Student: The target is sulfurtransferase complex subunit TusB from a Candidatus Bathyarchaeota archaeon.

Target sequence: MLIILSKSPFVGDYASIFDMALRAVQKGEKVGVLHIHDSCTALTSDEYSKKLVDAGLNVYALKADCEARGLLKKIKKEVKIVDYQDWVKLVMDEYDRIVSWT

Starting minibinder: GSEPRVMQPHKISKRKRRKLLKLAAALQDAYDIVMAAKAKYKRSNSEEDRRALERAIRQLDSLSDEFIDLVAEAAGVDDD

Modelled complex:
Amino acid sequence: MLIILSKSPFVGDYASIFDMALRAVQKGEKVGVLHIHDSCTALTSDEYSKKLVDAGLNVYALKADCEARGLLKKIKKEVKIVDYQDWVKLVMDEYDRIVSWT
Amino acid sequence: GSEPRVMQPHKISKRKRRKLLKLAAALQDAYDIVMAAKAKYKRSNSEEDRRALERAIRQLDSLSDEFIDLVAEAAGVDDD
């Protein structure tokens, strides 16, 4: 399951998103969270990033959105930085289902 | 009742993949515009260039929303 997150997780939906991701991991599903737009700001938090990584989630950030916001150098190294070609591969080839939280 | 079907990404049509690749190319072009605007604003620190950068980012975000909409359509259509 690939979750595409565009709004900051602190704007109200984080608990639902994280709970859904954890349930999928518990069933043995590959789970990733792709951060785009303003949600990339959450990845400057070591606490937030570590929580996702420790839960067994693949954590992605869209390079363009991070660079546009001046965040790229502040993002934890465990976060996988992806370009637009990688985005196509993630949604087409890497994950069984896609969930958008925009 | 029926269960939600997990949509296999390789079942998304070659037409949908080509449309996603076209949007990816348009996104790359919009990103290049953002980076040019960012460099100009960094040099000038002007309000005019800040507003130009913000407009470029909104354009980029709009194209990202189109990409997501196409993905959602492809992923949500398989409802046998």

Tutor: All structures and binding outcomes here are computed by a model, not measured.

Student: How would p.Arg17Leu change the interaction with the target?

Tutor: It is predicted to weaken it greatly. Arg17, in the binder's first helix, rests against target Met92 and forms a salt bridge with target Asp93. Leucine keeps only the Met92 contact, and binder Leu20 loses touch with that methionine. A long, positive side chain probably suits this spot beside an acid. The starting design remains the parent, the best so far.

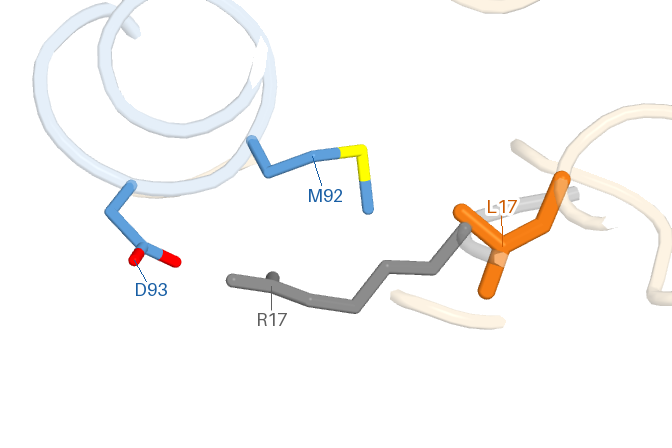
The p.Arg17Leu swap beside target Met92 and Asp93, with the old side chain gray, the new one orange and target residues blue. The close-ups each come from a single predicted structure, whose polar contacts are dashed; the text counts only contacts that most of the models share.

Student: I'm deciding whether to order p.Pro4Leu. Does it bind better or worse than the parent?

Tutor: Better; predicted binding improves. Pro4, in the binder's strand, has no steady target contact, whereas leucine lies against target Val99 and Trp101. Its neighbors engage too: Ser2 meets target Trp101, Glu3 pairs backbones with target Thr102, and Arg5 hydrogen-bonds to target Ser100. Replacing rigid proline likely helps the strands pair while adding hydrophobic contact. This becomes the parent.

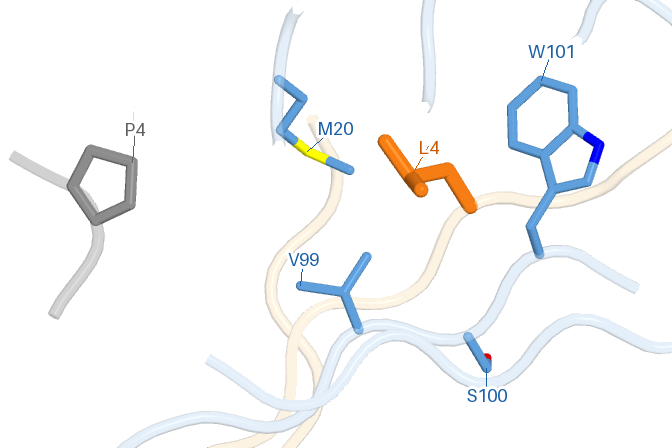
The p.Pro4Leu swap near target Val99, Ser100 and Trp101, with the old binder laid onto the new pose.

Student: Describe the binding consequence of p.Met7Phe.

Tutor: Decline, in the prediction. Binder Met7 pairs its backbone with target Ile98 and touches both Ile98 and Ser100. Phenylalanine keeps the Ile98 contacts but loses Ser100. A stiff ring may follow the target's strand less well than flexible methionine.

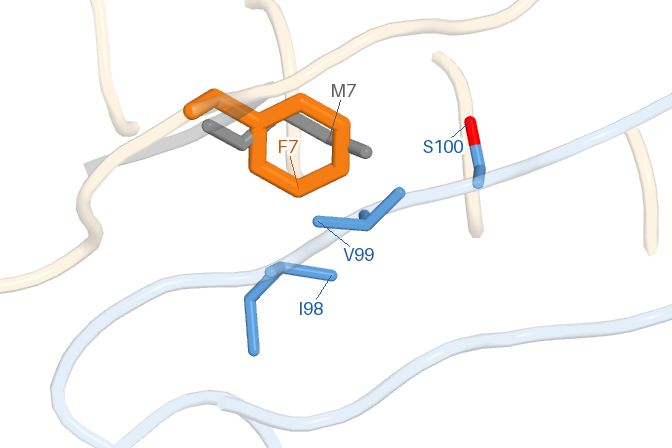
The p.Met7Phe swap beside target Ile98, Val99 and Ser100.

Student: Any binding benefit from p.Leu27Glu+p.Phe67Met?

Tutor: None. It's a large predicted liability. Binder position 27 still meets target Tyr84, but now brings a charge to that aromatic surface. In the binder's second helix, Phe67 touches target Trp87 and Val88, while methionine reaches only Trp87. Either swap could be costly, and this step doesn't separate them.

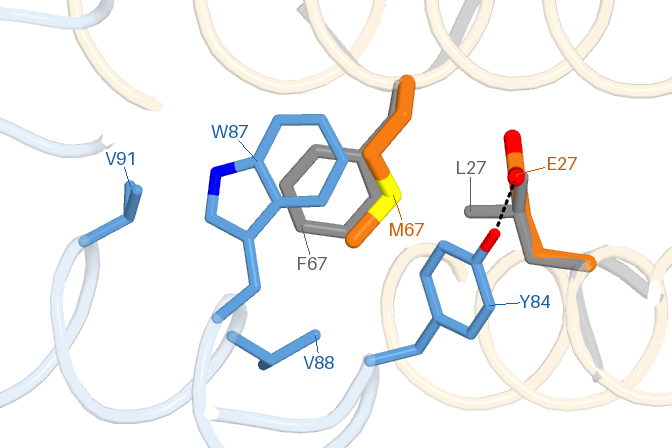
The p.Leu27Glu+p.Phe67Met swaps with target Tyr84, Trp87, Val88 and Val91.

Student: What would p.Glu3Arg+p.Arg5Leu+p.Leu20Met do to the interaction?

Tutor: It would weaken it sharply, according to the model. Binder position 3 loses its backbone bond to target Thr102. Leu5 keeps the backbone pairing with target Ser100 but trades arginine's additional hydrogen bond for simple contact. Met20 touches target Val91 instead of Val88, retaining Met92. Binder Val6, Met7 and Pro9 also shed contacts, suggesting a loosened strand, though no single swap can be blamed.

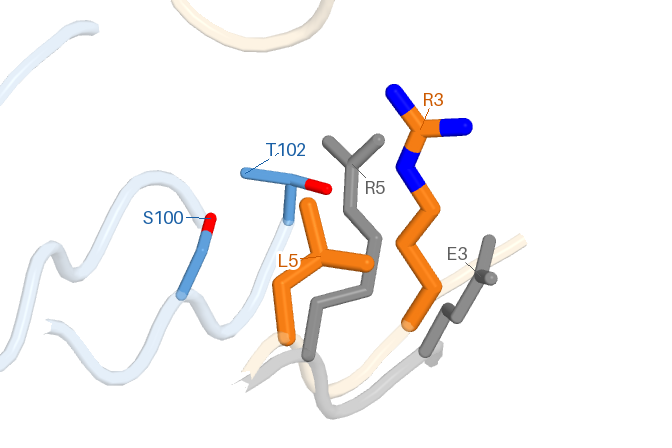
The p.Glu3Arg and p.Arg5Leu swaps beside target Ser100 and Thr102.

Student: Would p.Phe67Val bind better or worse than the parent?

Tutor: Worse; computed binding drops. Valine keeps target Trp87 but misses Val88, and among other shifts, binder Ile68 comes away from Trp87. Binder Ser64 gains a hydrogen bond to target His37, apparently too little to compensate. Valine is probably too short to cover this hydrophobic patch.

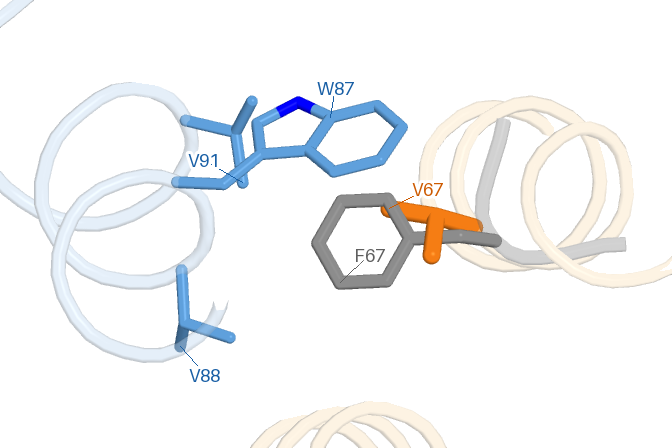
The p.Phe67Val swap with target Trp87, Val88 and Val91.

Student: Give me a verdict on the effect of p.Ser2Pro+p.Gln8Asn.

Tutor: Improvement, as modelled. Both sit in binder loops. Pro2 leans on target Trp101 just as serine does, and Asn8 only grazes target Asp96, where glutamine has no steady contact. Proline might steady the strand's approach, but the contacts don't explain the gain. Both swaps enter the parent.

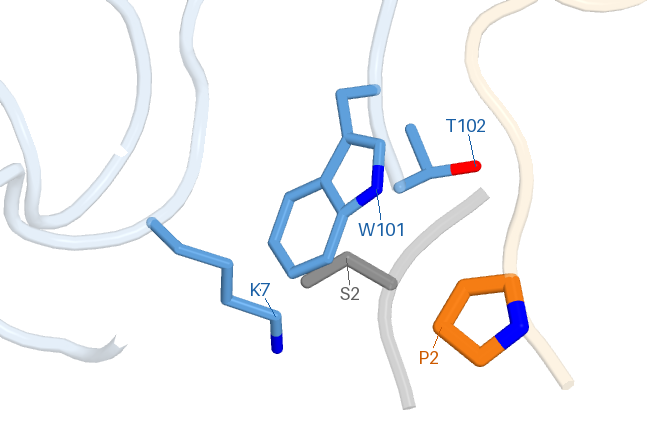
The p.Ser2Pro swap near target Lys7, Trp101 and Thr102.

Student: Does p.Met7Ala bring any benefit?

Tutor: None; it's expected to hurt binding. Alanine preserves the backbone bond to target Ile98 but gives up methionine's packing against Ile98 and Ser100. Binder Val71 picks up contact with Ile98, while binder Asp61 loses a hydrogen bond to target His37. Backbone pairing seems to be only part of position 7's job.

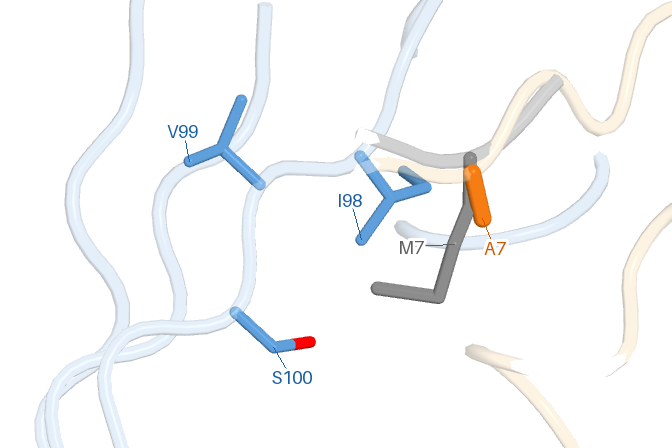
The p.Met7Ala swap beside target Ile98, Val99 and Ser100.

Student: How would p.Leu27Met change the interaction?

Tutor: It likely wouldn't, going by the prediction. Methionine keeps leucine's contact with target Tyr84 and reaches Trp87 as well, and binder His10 gains a hydrogen bond to target Asp96. Either hydrophobic side chain appears adequate, and extra contacts need not mean a better design. The parent keeps leucine.

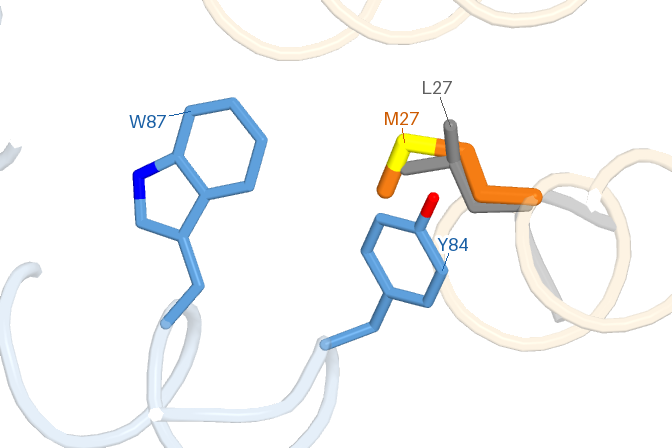
The p.Leu27Met swap with target Tyr84 and Trp87.

Student: If I order p.Met7Asn, should I expect better or worse binding?

Tutor: Much worse; predicted binding drops steeply. The backbone bond to target Ile98 survives, but the packing against Ile98 and Ser100 goes, despite new contacts from binder Ile68 and Val71. A polar amide beside isoleucine may give up water without finding a partner, which could explain why it fares worse than alanine.

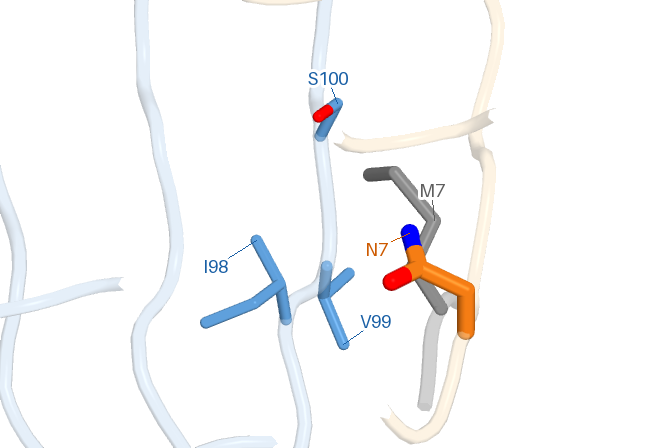
The p.Met7Asn swap beside target Ile98, Val99 and Ser100.

Student: What is the consequence of p.Val6Ile?

Tutor: None, as far as the model shows. Both residues touch target Val99 from the binder's strand. Both are beta-branched and suit strands, so the extra carbon seems to add little. Valine stays.

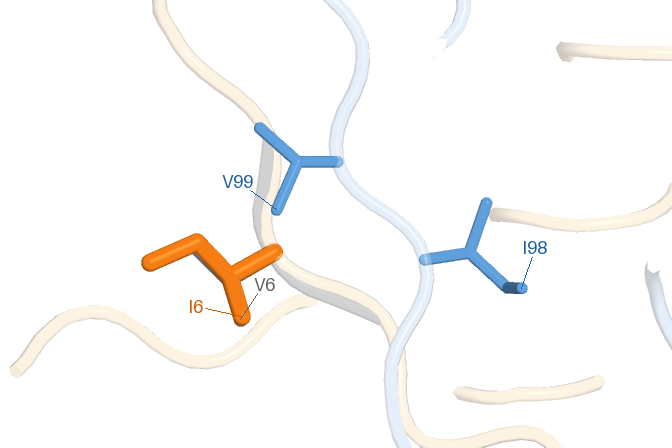
The p.Val6Ile swap next to target Ile98 and Val99.

Student: Any benefit from p.Arg5Leu alone?

Tutor: None. It's a severe liability in the prediction. In this comparison both residues simply pair backbones with target Ser100, so the local contacts don't explain it. Elsewhere, binder Val6, Asp61 and Val71 lose interactions with target Val99, His37 and Val91, respectively. A long polar side chain may help seat the strand, and this swap could account for much of the earlier triple's decline.

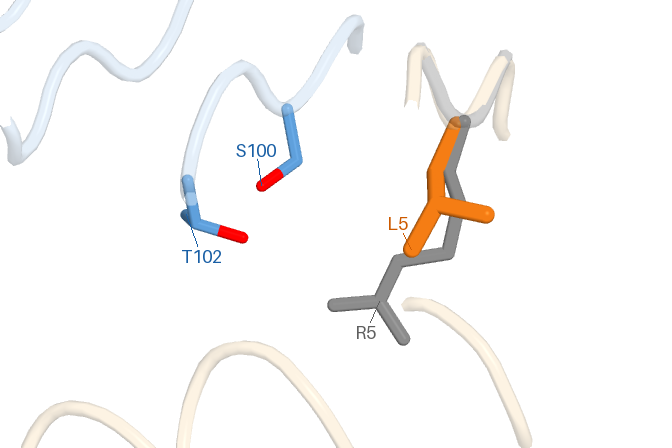
The p.Arg5Leu swap near target Ser100 and Thr102.

Student: How would p.Glu3Lys+p.Arg17Lys+p.Tyr31His affect the interaction?

Tutor: It is predicted to strengthen it. In the parent, Glu3 only brushes the end of the target's strand, whereas Lys3 pairs backbones with target Thr102. His31, in the binder's first helix, keeps tyrosine's contacts with target Ala64 and Glu67 and adds hydrogen bonds to Glu67 and the Ala64 backbone. Lys17 still touches target Met92, but the Asp93 salt bridge and binder Leu20's contact with Met92 disappear. That bridge therefore looks dispensable, at least in this combination. The new hydrogen bonds plausibly help, though no swap is isolated. All three join the parent.

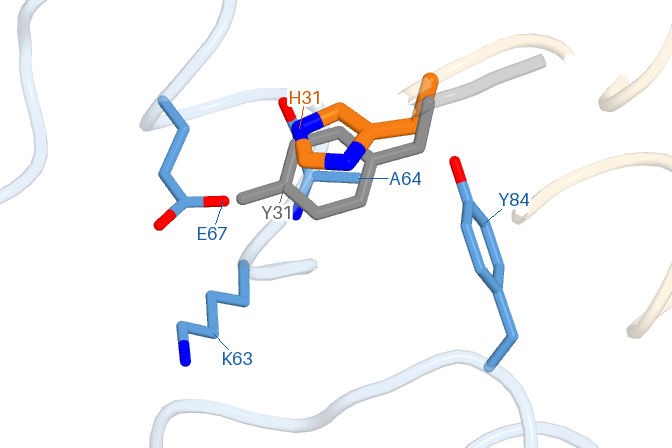
The p.Tyr31His swap among target Lys63, Ala64, Glu67 and Tyr84.

Student: On this parent, is p.Val6Ile better or worse?

Tutor: Neither; modelled binding is about the same. Valine rests on target Val99, while isoleucine only skims Ile98 and Val99. Added bulk again seems to offer nothing, so valine remains.

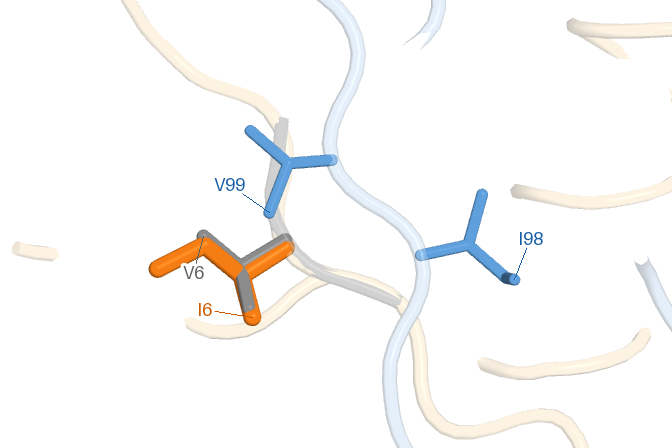
The p.Val6Ile swap with target Ile98 and Val99.

Student: Sum up p.Met7Ala+p.Pro9Ser+p.Ile57Val.

Tutor: Decline, and a large predicted one. Ala7 loses side-chain contact with target Ile98. In the binder's loop, Pro9 lies across target Asp96, Arg97 and Ile98; serine hydrogen-bonds to the backbone of target Tyr95 and Asp96 but leaves Arg97 and Ile98. Shortening binder Ile57 removes its contact with target Ala68. Lost packing probably outweighs the new bonds. Ala7 is unfavorable alone on an earlier parent, but the others' shares are unknown.

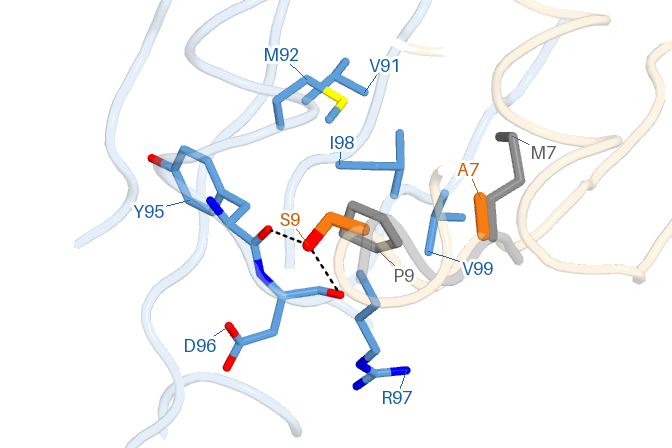
The p.Met7Ala and p.Pro9Ser swaps along target Tyr95 through Val99.

Student: Is there any gain from p.Ile12Phe+p.Val71Ile?

Tutor: No, computed binding suffers badly. Phe12, in the binder's loop, keeps target Met92 and adds Val91, which binder position 71 touches before and after its swap. Binder Leu20 regains target Met92, while binder Ala24 leaves target Tyr84. Two larger side chains around Val91 may crowd the interface and shift the first helix, but their separate effects are unclear.

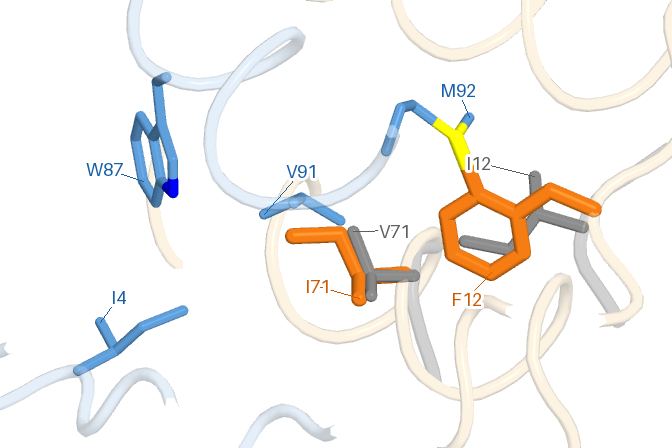
The p.Ile12Phe+p.Val71Ile swaps with target Ile4, Trp87, Val91 and Met92.

Student: How would p.Glu54Gln change the interaction?

Tutor: It likely wouldn't, by the prediction. Neither residue at this position in the binder's second helix makes steady contact with the target, so removing the charge presumably matters little. The parent is unchanged.

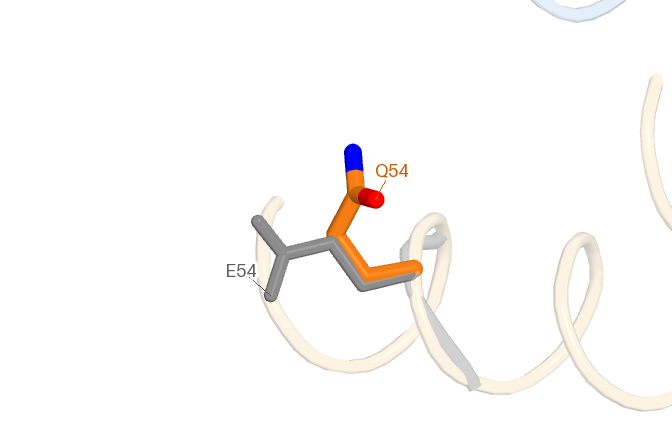
The p.Glu54Gln swap, with no target residue close enough to draw.

Student: Which design comes out best overall?

Tutor: The one carrying p.Ser2Pro+p.Glu3Lys+p.Pro4Leu+p.Gln8Asn+p.Arg17Lys+p.Tyr31His. It is predicted to bind far better than the start, with a confidently modelled interface.

Its sequence: GPKLRVMNPHKISKRKKRKLLKLAAALQDAHDIVMAAKAKYKRSNSEEDRRALERAIRQLDSLSDEFIDLVAEAAGVDDD

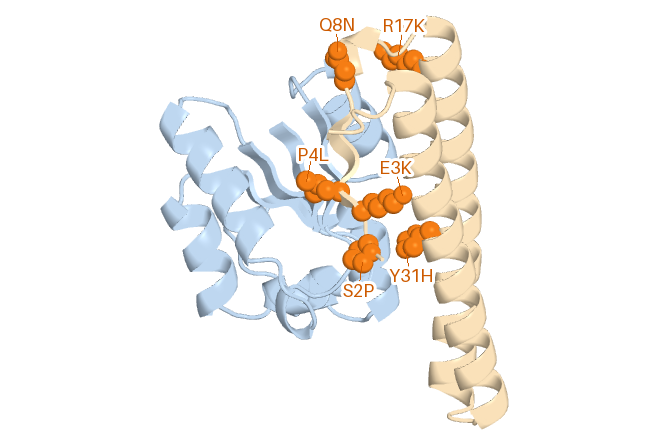
The final complex, with the target pale blue, the binder pale orange and side chains that differ from the start as orange spheres.

Student: What does this target want from a binder?

Tutor: The predictions favor a strand that pairs with target Ile98, Ser100 and Thr102. Along that binder strand, they prefer hydrophobic Leu4 against target Val99 and Trp101, long polar Arg5, and flexible, nonpolar Met7 over target Ile98. Valine or isoleucine serves at position 6.

They also favor nonpolar cover for the target helix running from Tyr84 to Met92: leucine or methionine at binder position 27, a large ring at 67, and Ile12 and Val71 at their present size. Binder His31 offers hydrogen bonds to target Ala64 and Glu67, though its support comes only alongside Lys3 and Lys17.

In the binder, the predictions argue against proline at 4, leucine at 5 or 17, alanine, asparagine or phenylalanine at 7, and valine at 67. They also disfavor combining Glu27 with Met67, or enlarging positions 12 and 71 together.